# Substitutions in a minibinder against a Streptomyces nuclear transport factor 2 family protein

The binder covers one face of a target helix, together with neighbouring loop residues and part of a strand. This surface combines a hydrophobic patch with exposed backbone groups, histidines, aspartates and a lysine. The target is a nuclear transport factor 2 family protein from Streptomyces, and the binder is a helical miniprotein of 90 residues. All structures and binding effects described here come from computation, and none has been measured.

Target sequence: MAPAPQETVDLLNDYFGALEAKDFDRLRAFYADDVTLTFANHPTITGADHVLALMTDLAGKLERIEHRLLRVWQEGDGVVILEVRCVYHLNDGGVIEITACSVFAITDGKLADLRLYVDHAPVDAVLG

Starting binder sequence: GITLNQLWFGFVIAAGNDEYARQFLRTLERLEGSPDADIREYSRFVRRKLRELLALKRELGGGDKARMSSAFIDAAAESVELFDRLLRRQ

Predicted complex (target, then binder):
């Protein structure tokens, strides 16, 4: 498994940049219409509007989110594995950092499948 | 116990996953009997909206994605409004 080419890293940074900027029109444009998302152990959902709803809800509950790409690999033409440090800035000034491993499928320059392997419990506990 | 946030998250999952939606509808029916009044109210609302979305999806047969998207967005907006109102009462 090889390190990802720079164009893949740039796409991922642009994607996370849209989320961090709360630019939800731009964020939606990264998704295939029938994108799938599997978040932790939750059932898989389908549809760009459904995935967007989860991301806008999360972003709206936080002061700011940062994503730091730690390592990125690419398998073949469109399977990308990434280690991401997620920094959640809470509205009360608190900060939570978690690390996730994600597997993305990229087809025709769009995100087609997102599998987020993360223990999100520390964030969920404070947002609930 | 279950939280309003978990019900919101479940609603979005169910809207995007038909198999889960059927299971979630059964969960919502049980939660309409919850000792927590906010959980009862939100569960009744979400159950009604999810049933309406599933009925529309069957009617359209996957043929009018714009209408399905608009229907979901409207239902989600109403759900968030109720969610926020219930949280403000706590």
């Amino acid at each position: 498994m090889a390190p990802a080419p720079q164009e893949t890293v740039d796409l991922l940074n642009d994607y996370f940049g849209a989320l961090e900027a709360k630019d939800f029109d731009r964020l939606r444009a990264f998704y295939a219409d029938d994108v799938t998302l599997t978040f932790a152990n939750h059932p898989t959902i389908t549809g760009a509007d459904h995935v967007l709803a989860l991301m806008t809800d999360l972003a709206g509950k936080l002061e700011r989110i940062e994503h730091r790409l730690l390592r990125v690999w690419q398998e073949g033409d469109g399977v990308v594995i990434l280690e991401v440090r997620c920094v959640y800035h809470l509205n009360d000034g608190g900060v939570i950092e978690i690390t996730a491993c994600s597997v993305f499928a990229i087809t025709d320059g769009k995100l087609a499948d997102l599998r987020l392997y993360v223990d999100h419990a520390p964030v969920d506990a404070v947002l609930g | 116990g279950i939280t309003l946030n978990q019900l919101w998250f479940g609603f979005v999952i169910a809207a995007g996953n038909d198999e889960y939606a059927r299971q979630f509808l059964r969960t919502l029916e049980r939660l309409e009997g919850s000792p927590d009044a906010d959980i009862r109210e939100y569960s009744r609302f979400v159950r009604r909206k999810l049933r309406e979305l599933l009925a529309l999806k069957r009617e359209l047969g996957g043929g009018d994605k714009a209408r399905m998207s608009s229907a979901f967005i409207d239902a989600a907006a109403e759900s968030v409004e109720l969610f926020d109102r219930l949280l403000r009462r706590q």

The binder meets the target mainly through helices 1 and 4. Each design is made from and compared with the template, meaning the best design so far, initially the starting sequence. Substitutions always refer to the binder.

## A15T and S69Q

Ala15 in binder helix 1 hydrogen-bonds through its backbone to target His50, while Ser69 in helix 4 hydrogen-bonds to target Asp49. With threonine and glutamine in their places, predicted binding is greatly reduced. No reliable complex emerges. Both new side chains are larger and may crowd the target helix, but their effects cannot be separated.

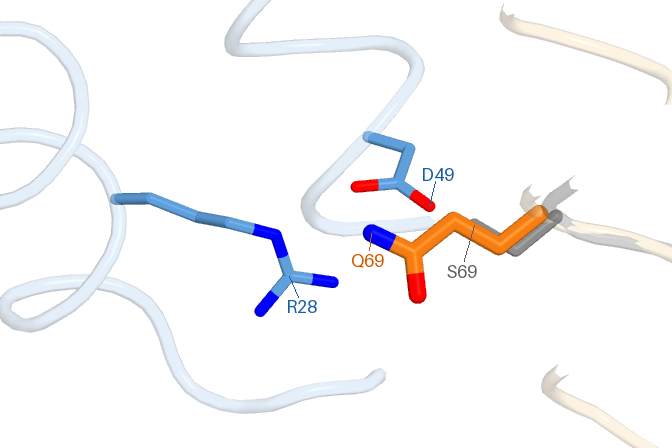
S69Q is overlaid on the template's pose near target Arg28 and Asp49, with the old side chain gray, the new one orange and target residues blue. These views use one predicted model apiece and draw its polar contacts as dashes; the text counts only contacts that most of the models share.

## N17H and I73F

Asn17, in the loop after binder helix 1, hydrogen-bonds to the backbone of target Thr44, and Ile73 in helix 4 grazes target Asp49. Introducing histidine and phenylalanine is predicted to be harmful. The binder's placement becomes uncertain. Histidine may not reproduce the amide's bonding geometry, or the phenyl ring may fit poorly beside the aspartate.

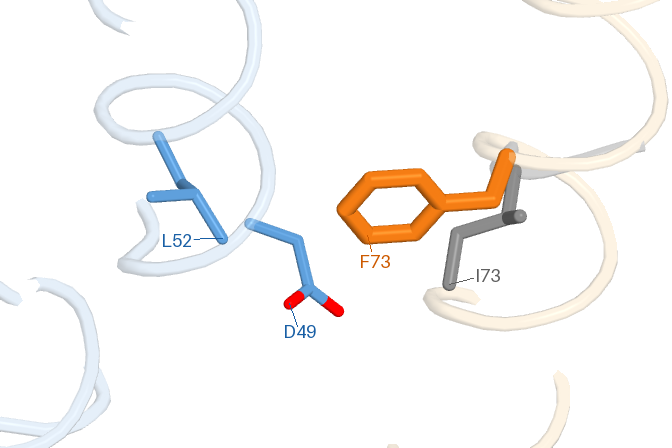
I73F is overlaid on the template's pose beside target Asp49 and Leu52.

## V12I and F72V

Val12 in binder helix 1 rests against target His50 and Leu54, and Phe72 in helix 4 covers target Asp49, His50 and Ala53. When the first grows to isoleucine and the second shrinks to valine, predicted binding is improved. Ile12 contacts target Leu54 and Asp57, Val72 only brushes target His50 and Ala53, and binder Asn5 gains contact with target Gly128. Altered packing along helix 1 may outweigh the lost ring, although neither substitution is tested alone. Both enter the template.

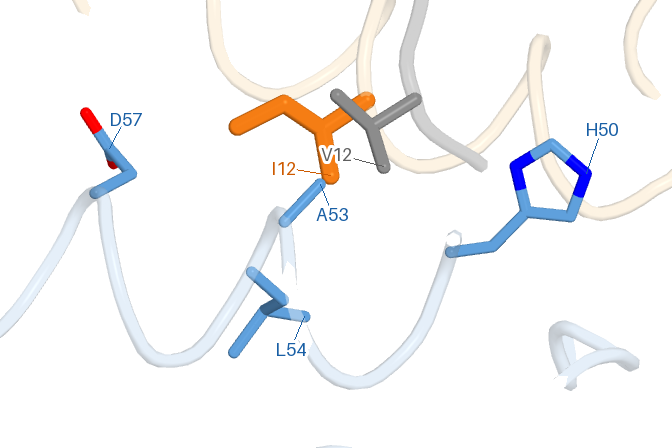
V12I is shown with target His50, Ala53, Leu54 and Asp57.

## S70R

Ser70 in binder helix 4 has no persistent contact with the target. Arginine here is predicted to be very harmful. The model no longer settles on a bound arrangement, a result that the serine's contacts do not explain.

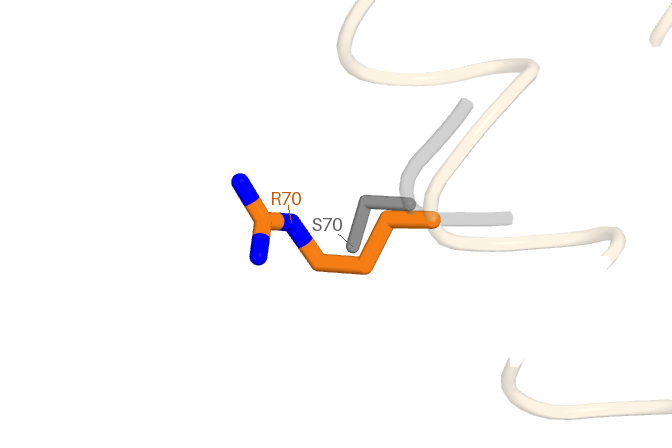
S70R is shown with no target residue near enough to draw.

## F9S and A15Q

Phe9 in binder helix 1 lies against target Phe39, His42 and Leu54, and the backbone of binder Ala15 bonds to target His50. Predicted binding is sharply reduced by serine and glutamine at these positions. The complex cannot be modelled with confidence. Serine probably leaves the hydrophobic patch uncovered, though the bulkier glutamine may also contribute.

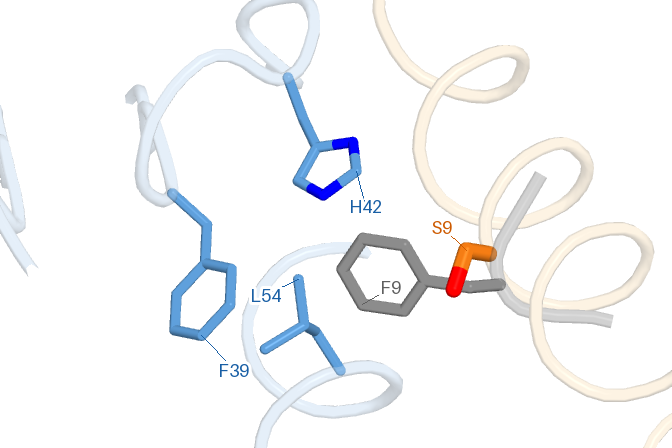
F9S is overlaid on the template's pose with target Phe39, His42 and Leu54.

## S69N

In the current template, binder Ser69 sits against target Asp49. Changing it alone to asparagine is predicted to be strongly harmful. No dependable placement is found. Because asparagine can also form hydrogen bonds, the result suggests that serine's compactness matters beside this aspartate.

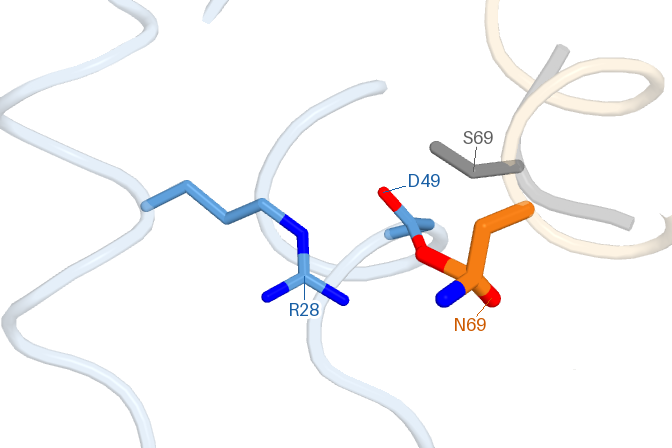
S69N is shown beside target Arg28 and Asp49.

## W8F

Trp8 in binder helix 1 makes only glancing contact with target Asp57 and Lys61 in this template. With phenylalanine, predicted binding is greatly reduced. The bound geometry is unresolved. The larger indole may matter for shape, but such light contacts do not account for the size of the effect.

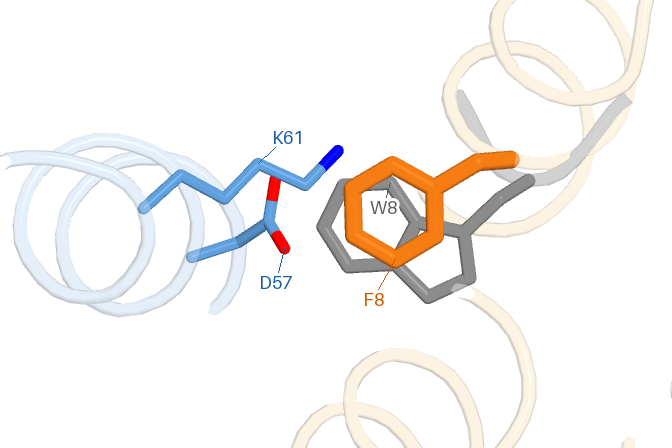
W8F is shown with target Asp57 and Lys61.

## F9N

Asparagine replaces binder Phe9, whose ring meets target Phe39, His42 and Leu54. This single substitution is predicted to be very harmful, and it yields no trustworthy complex. A short polar amide is probably a poor replacement for a broad nonpolar surface against aromatic and aliphatic neighbours.

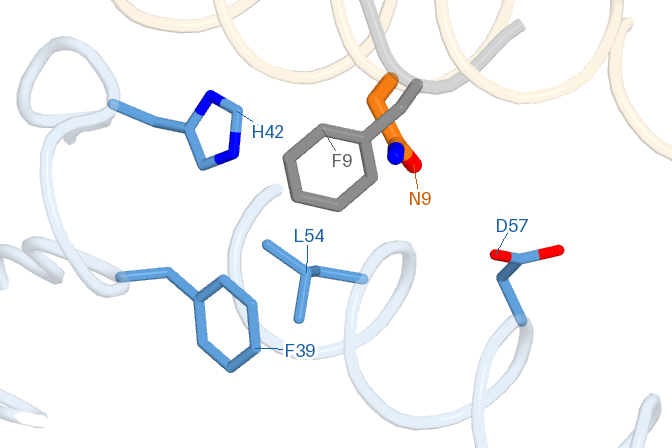
F9N is overlaid on the template's pose among target Phe39, His42, Leu54 and Asp57.

## F9A and G16T

Binder Phe9 covers the patch around target Leu54, while Gly16, at the end of helix 1, shares a backbone-to-backbone hydrogen bond with target Thr46. Alanine and threonine in their places leave predicted binding much reduced. The new contacts cannot be assigned reliably. Losing the ring could suffice, given F9N, but a branched threonine might also obstruct the close approach of the backbones.

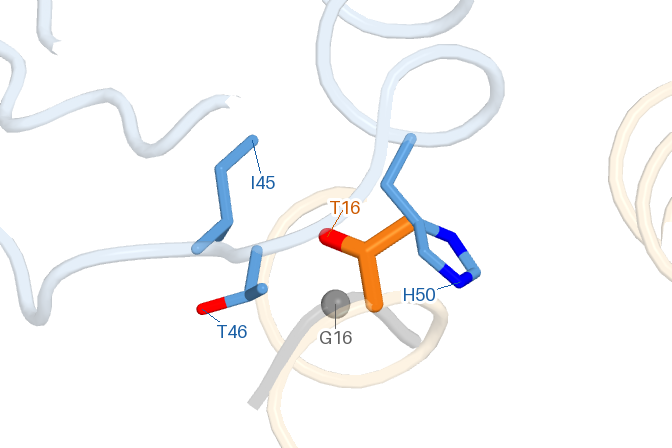
G16T is overlaid on the template's pose near target Ile45, Thr46 and His50.

## G16S and V72F

Binder Gly16, bonded to the backbone of target Thr46, becomes serine. Binder Val72, in light contact with target His50 and Ala53, returns to phenylalanine. Together they are predicted to be very helpful.

Ser16 hydrogen-bonds to the backbone of target Thr46 and nestles against that residue and target His50. Phe72 again spans target Asp49, His50 and Ala53. Elsewhere, binder Ile12 trades target Leu54 and Asp57 for His50, binder Ile73 and Phe83 meet target Asp49 and Lys61 respectively, and binder Asn5 loses its packing against target Gly128. Fuller enclosure of target His50 plausibly explains the gain, though neither substitution can take sole credit. The template now differs from the start by V12I and G16S.

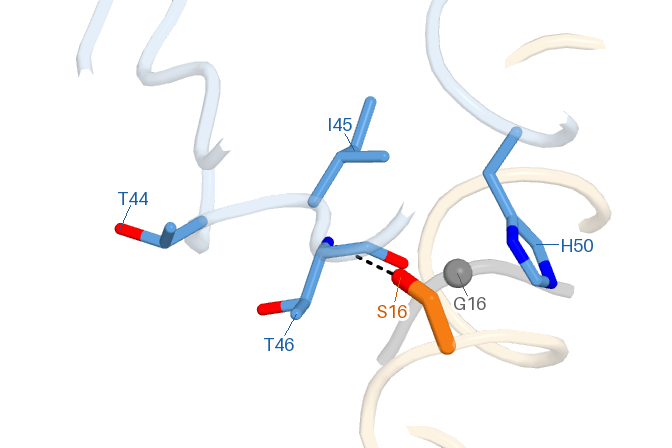
G16S is shown with target Thr44, Ile45, Thr46 and His50.

## W8F on the Ser16 template

Binder Trp8 now lies against target Asp57 and hydrogen-bonds to it. On substitution with phenylalanine, predicted binding is again greatly reduced, and no convincing complex forms in the model. Phenylalanine lacks the indole NH, but it also fares badly on the previous template, where that bond is absent. Ring size or shape therefore probably contributes.

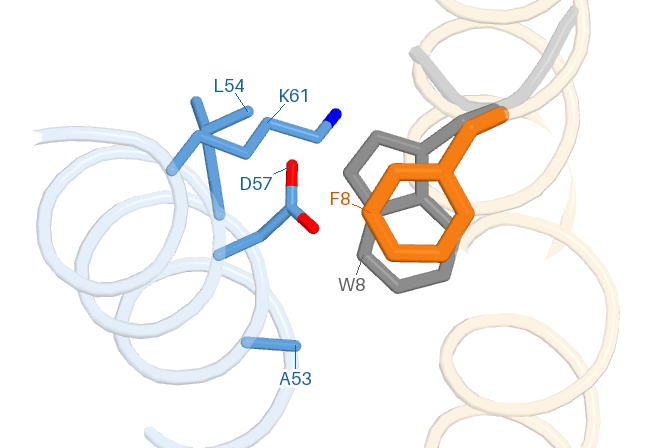
W8F is overlaid on the template's pose with target Ala53, Leu54, Asp57 and Lys61.

## S70R on the Ser16 template

Binder Ser70, still without a regular partner on the target, is again replaced by arginine. Predicted binding is essentially unchanged, and the template keeps serine. Arg70 likewise makes no lasting contact. The present interface may tolerate a peripheral change better than the earlier one, although the contacts offer no direct explanation.

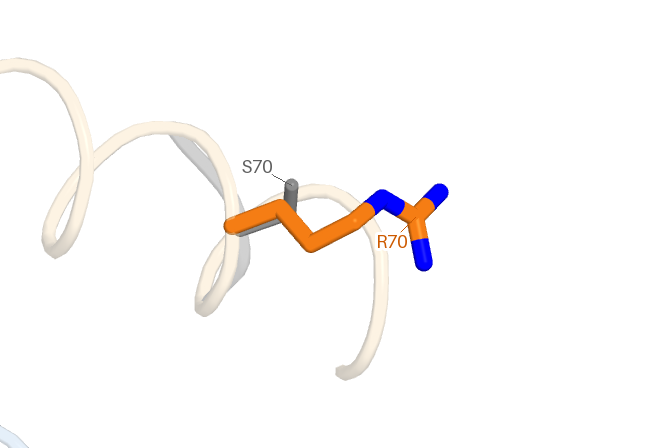
S70R is shown on this template, with no target residue within drawing range.

## W8H and I13R

Trp8 engages target Asp57, and Ile13, further along binder helix 1, rests on target Pro43 and Ile45. The combination of histidine and arginine is predicted to be severely harmful. The binder has no well-defined position. Arginine would bring charge onto a nonpolar part of the target loop and histidine offers a smaller ring, so either could be responsible.

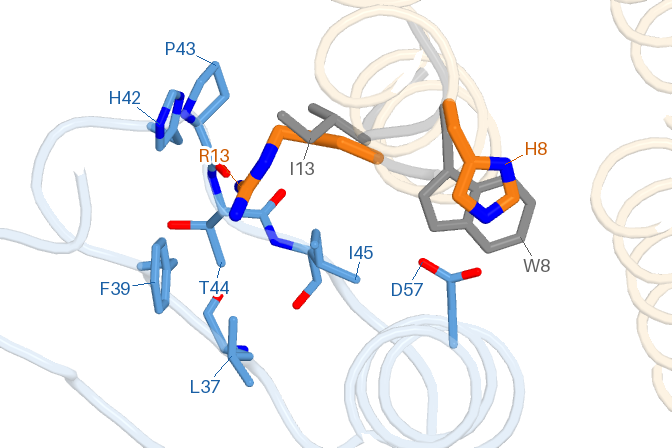
W8H and I13R are overlaid on the template's pose near target Phe39, His42, Pro43, Ile45 and Asp57.

## S16A and F83W

Binder Ser16 bonds to the backbone of target Thr46 and touches target His50, while Phe83 in helix 4 leans on target Lys61. With alanine and tryptophan, predicted binding is reduced by a wide margin. The modelled interface is too uncertain to interpret. Removal of the hydroxyl, added bulk beside the lysine, or both may be the cause.

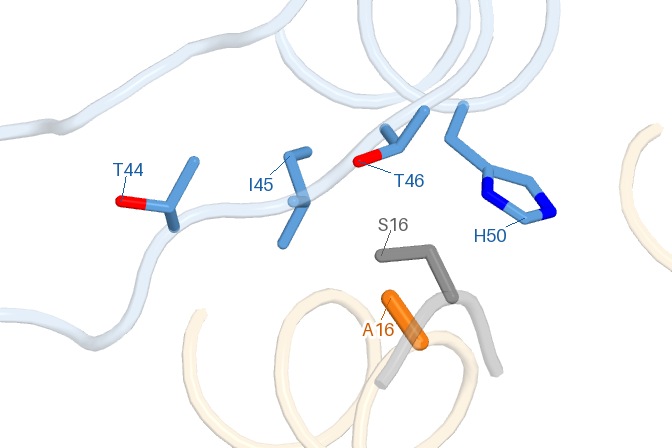
S16A is shown with target Thr44, Ile45, Thr46 and His50.

## A15E

Binder Ala15 only skims target His50 in this template. Glutamate at this position is predicted to be highly harmful, leaving no credible bound arrangement. Alongside the paired designs containing threonine or glutamine here, this suggests that there is little room for a larger, polar side chain.

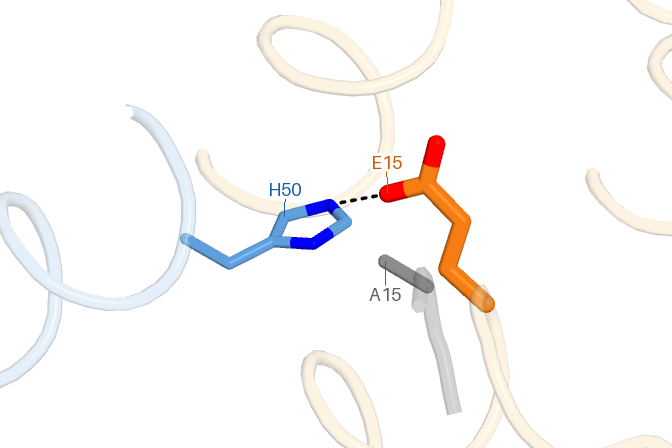
A15E is shown beside target His50.

## W8R and S69N

Binder Trp8 and Ser69 hydrogen-bond to target Asp57 and Asp49, respectively. When they become arginine and asparagine, predicted binding is greatly reduced.

Arg8 forms a salt bridge with target Asp57 but lies near the like-charged target Lys61, and Asn69 keeps the bond to target Asp49. Binder Thr3 and Asn5 reach target Gly128, while binder Ile12 shifts from target His50 to Leu54. Binder Ser16 and Phe72 lose their packing against target Thr46 and Asp49, respectively. The new ion pair apparently cannot offset the missing indole and the looser fit around target His50, though the individual contributions are unknown.

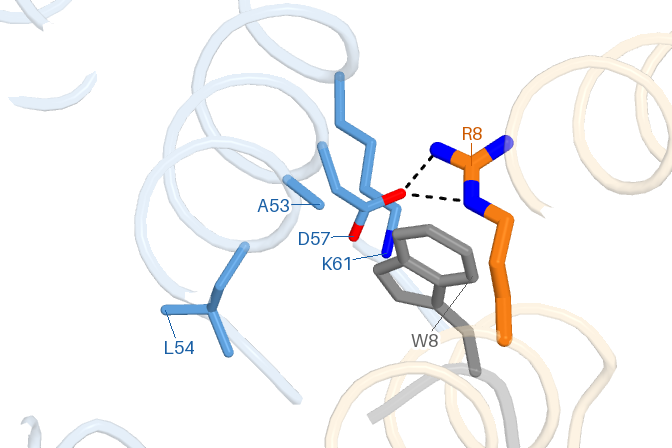
W8R is shown with target Ala53, Leu54, Asp57 and Lys61.

## F83R

Phe83 in binder helix 4 lies against target Lys61. With arginine in its place, predicted binding is greatly improved, and this design becomes the template.

Arg83 forms a salt bridge with target Asp57 despite the nearby positive charge of target Lys61. Binder Trp8 loses its hydrogen bond to that aspartate but stays packed against it. Binder Asn5 exchanges a backbone-to-backbone bond with target Gly128 for side-chain bonds to the backbone of target Leu127 and Gly128, and also rests against the latter. Unlike W8R, this substitution pairs the aspartate with a positive charge while retaining the indole, which may explain the benefit.

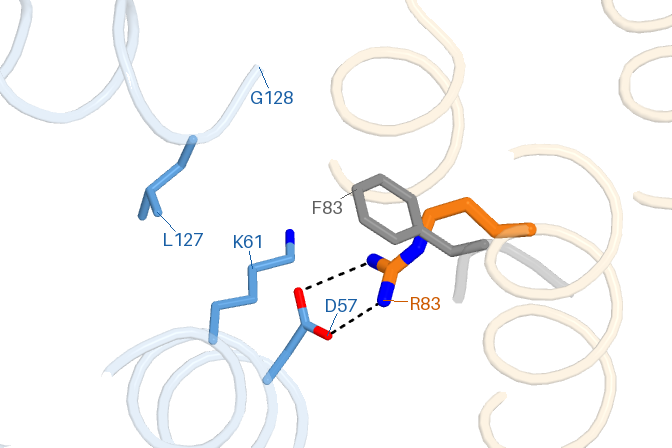
F83R is shown with target Asp57, Lys61, Leu127 and Gly128.

## S16L and N17L

Binder Ser16 fits against target Ile45, Thr46 and His50 and bonds to the Thr46 backbone, while binder Asn17 bonds to the backbone of target Thr44. Leucine at both positions is predicted to be very harmful. No reliable docking results. Leucine side chains cannot form hydrogen bonds, and their bulk may push the binder away from the target loop.

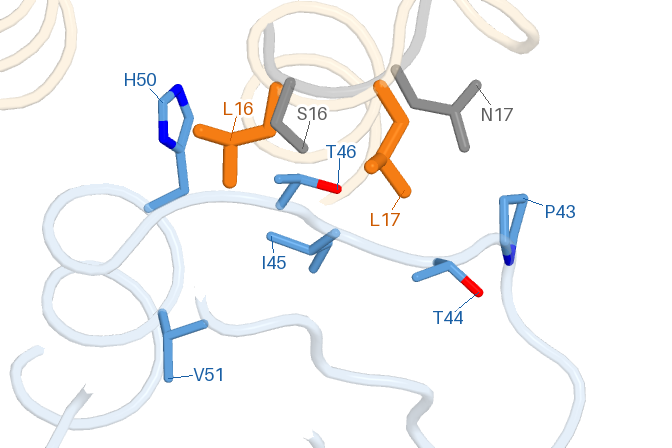
S16L and N17L are overlaid on the template's pose near target Pro43, Thr44, Ile45, Thr46, His50 and Val51.

## V12I, G16S and F83R together

The best design overall carries V12I, G16S and F83R. Its predicted binding is greatly improved over the start, and its interface is modelled with confidence.

Final binder sequence: GITLNQLWFGFIIAASNDEYARQFLRTLERLEGSPDADIREYSRFVRRKLRELLALKRELGGGDKARMSSAFIDAAAESVELRDRLLRRQ

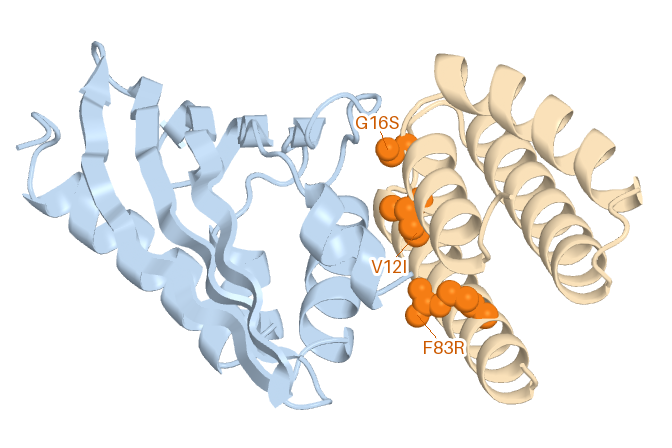
The whole final complex shows the target in pale blue and the binder in pale orange, with side chains that differ from the start as orange spheres.

## What the predictions favor

Along binder helix 1, the predictions favor large aromatic and branched nonpolar side chains. Trp8 covers target Ala53, Leu54 and Asp57, Phe9 meets target His42 and Leu54, Ile12 contacts target His50, and Ile13 covers target Pro43 and Ile45. At the ends of this helix, polar side chains suit the target's exposed backbone: Asn5 for target Leu127 and Gly128, the compact Ser16 for target Thr46, and Asn17 for target Thr44.

On binder helix 4, the favored arrangement has a small hydrogen-bonding Ser69 beside target Asp49, an aromatic Phe72 over target His50 and Ala53, and a positive Arg83 paired with target Asp57. Support for binder positions 8, 9, 15, 69 and 83 includes single substitutions, whereas positions 12, 13, 16, 17 and 72 are tested only in pairs, and position 5 is judged from contacts alone.

The predictions argue against replacing binder Trp8 or Phe9, enlarging Ala15 or Ser69, and, less certainly, placing charge at position 13 or bulk at positions 16 and 17. They favor a salt bridge to target Asp57 made from a position that leaves the aromatic contacts in place.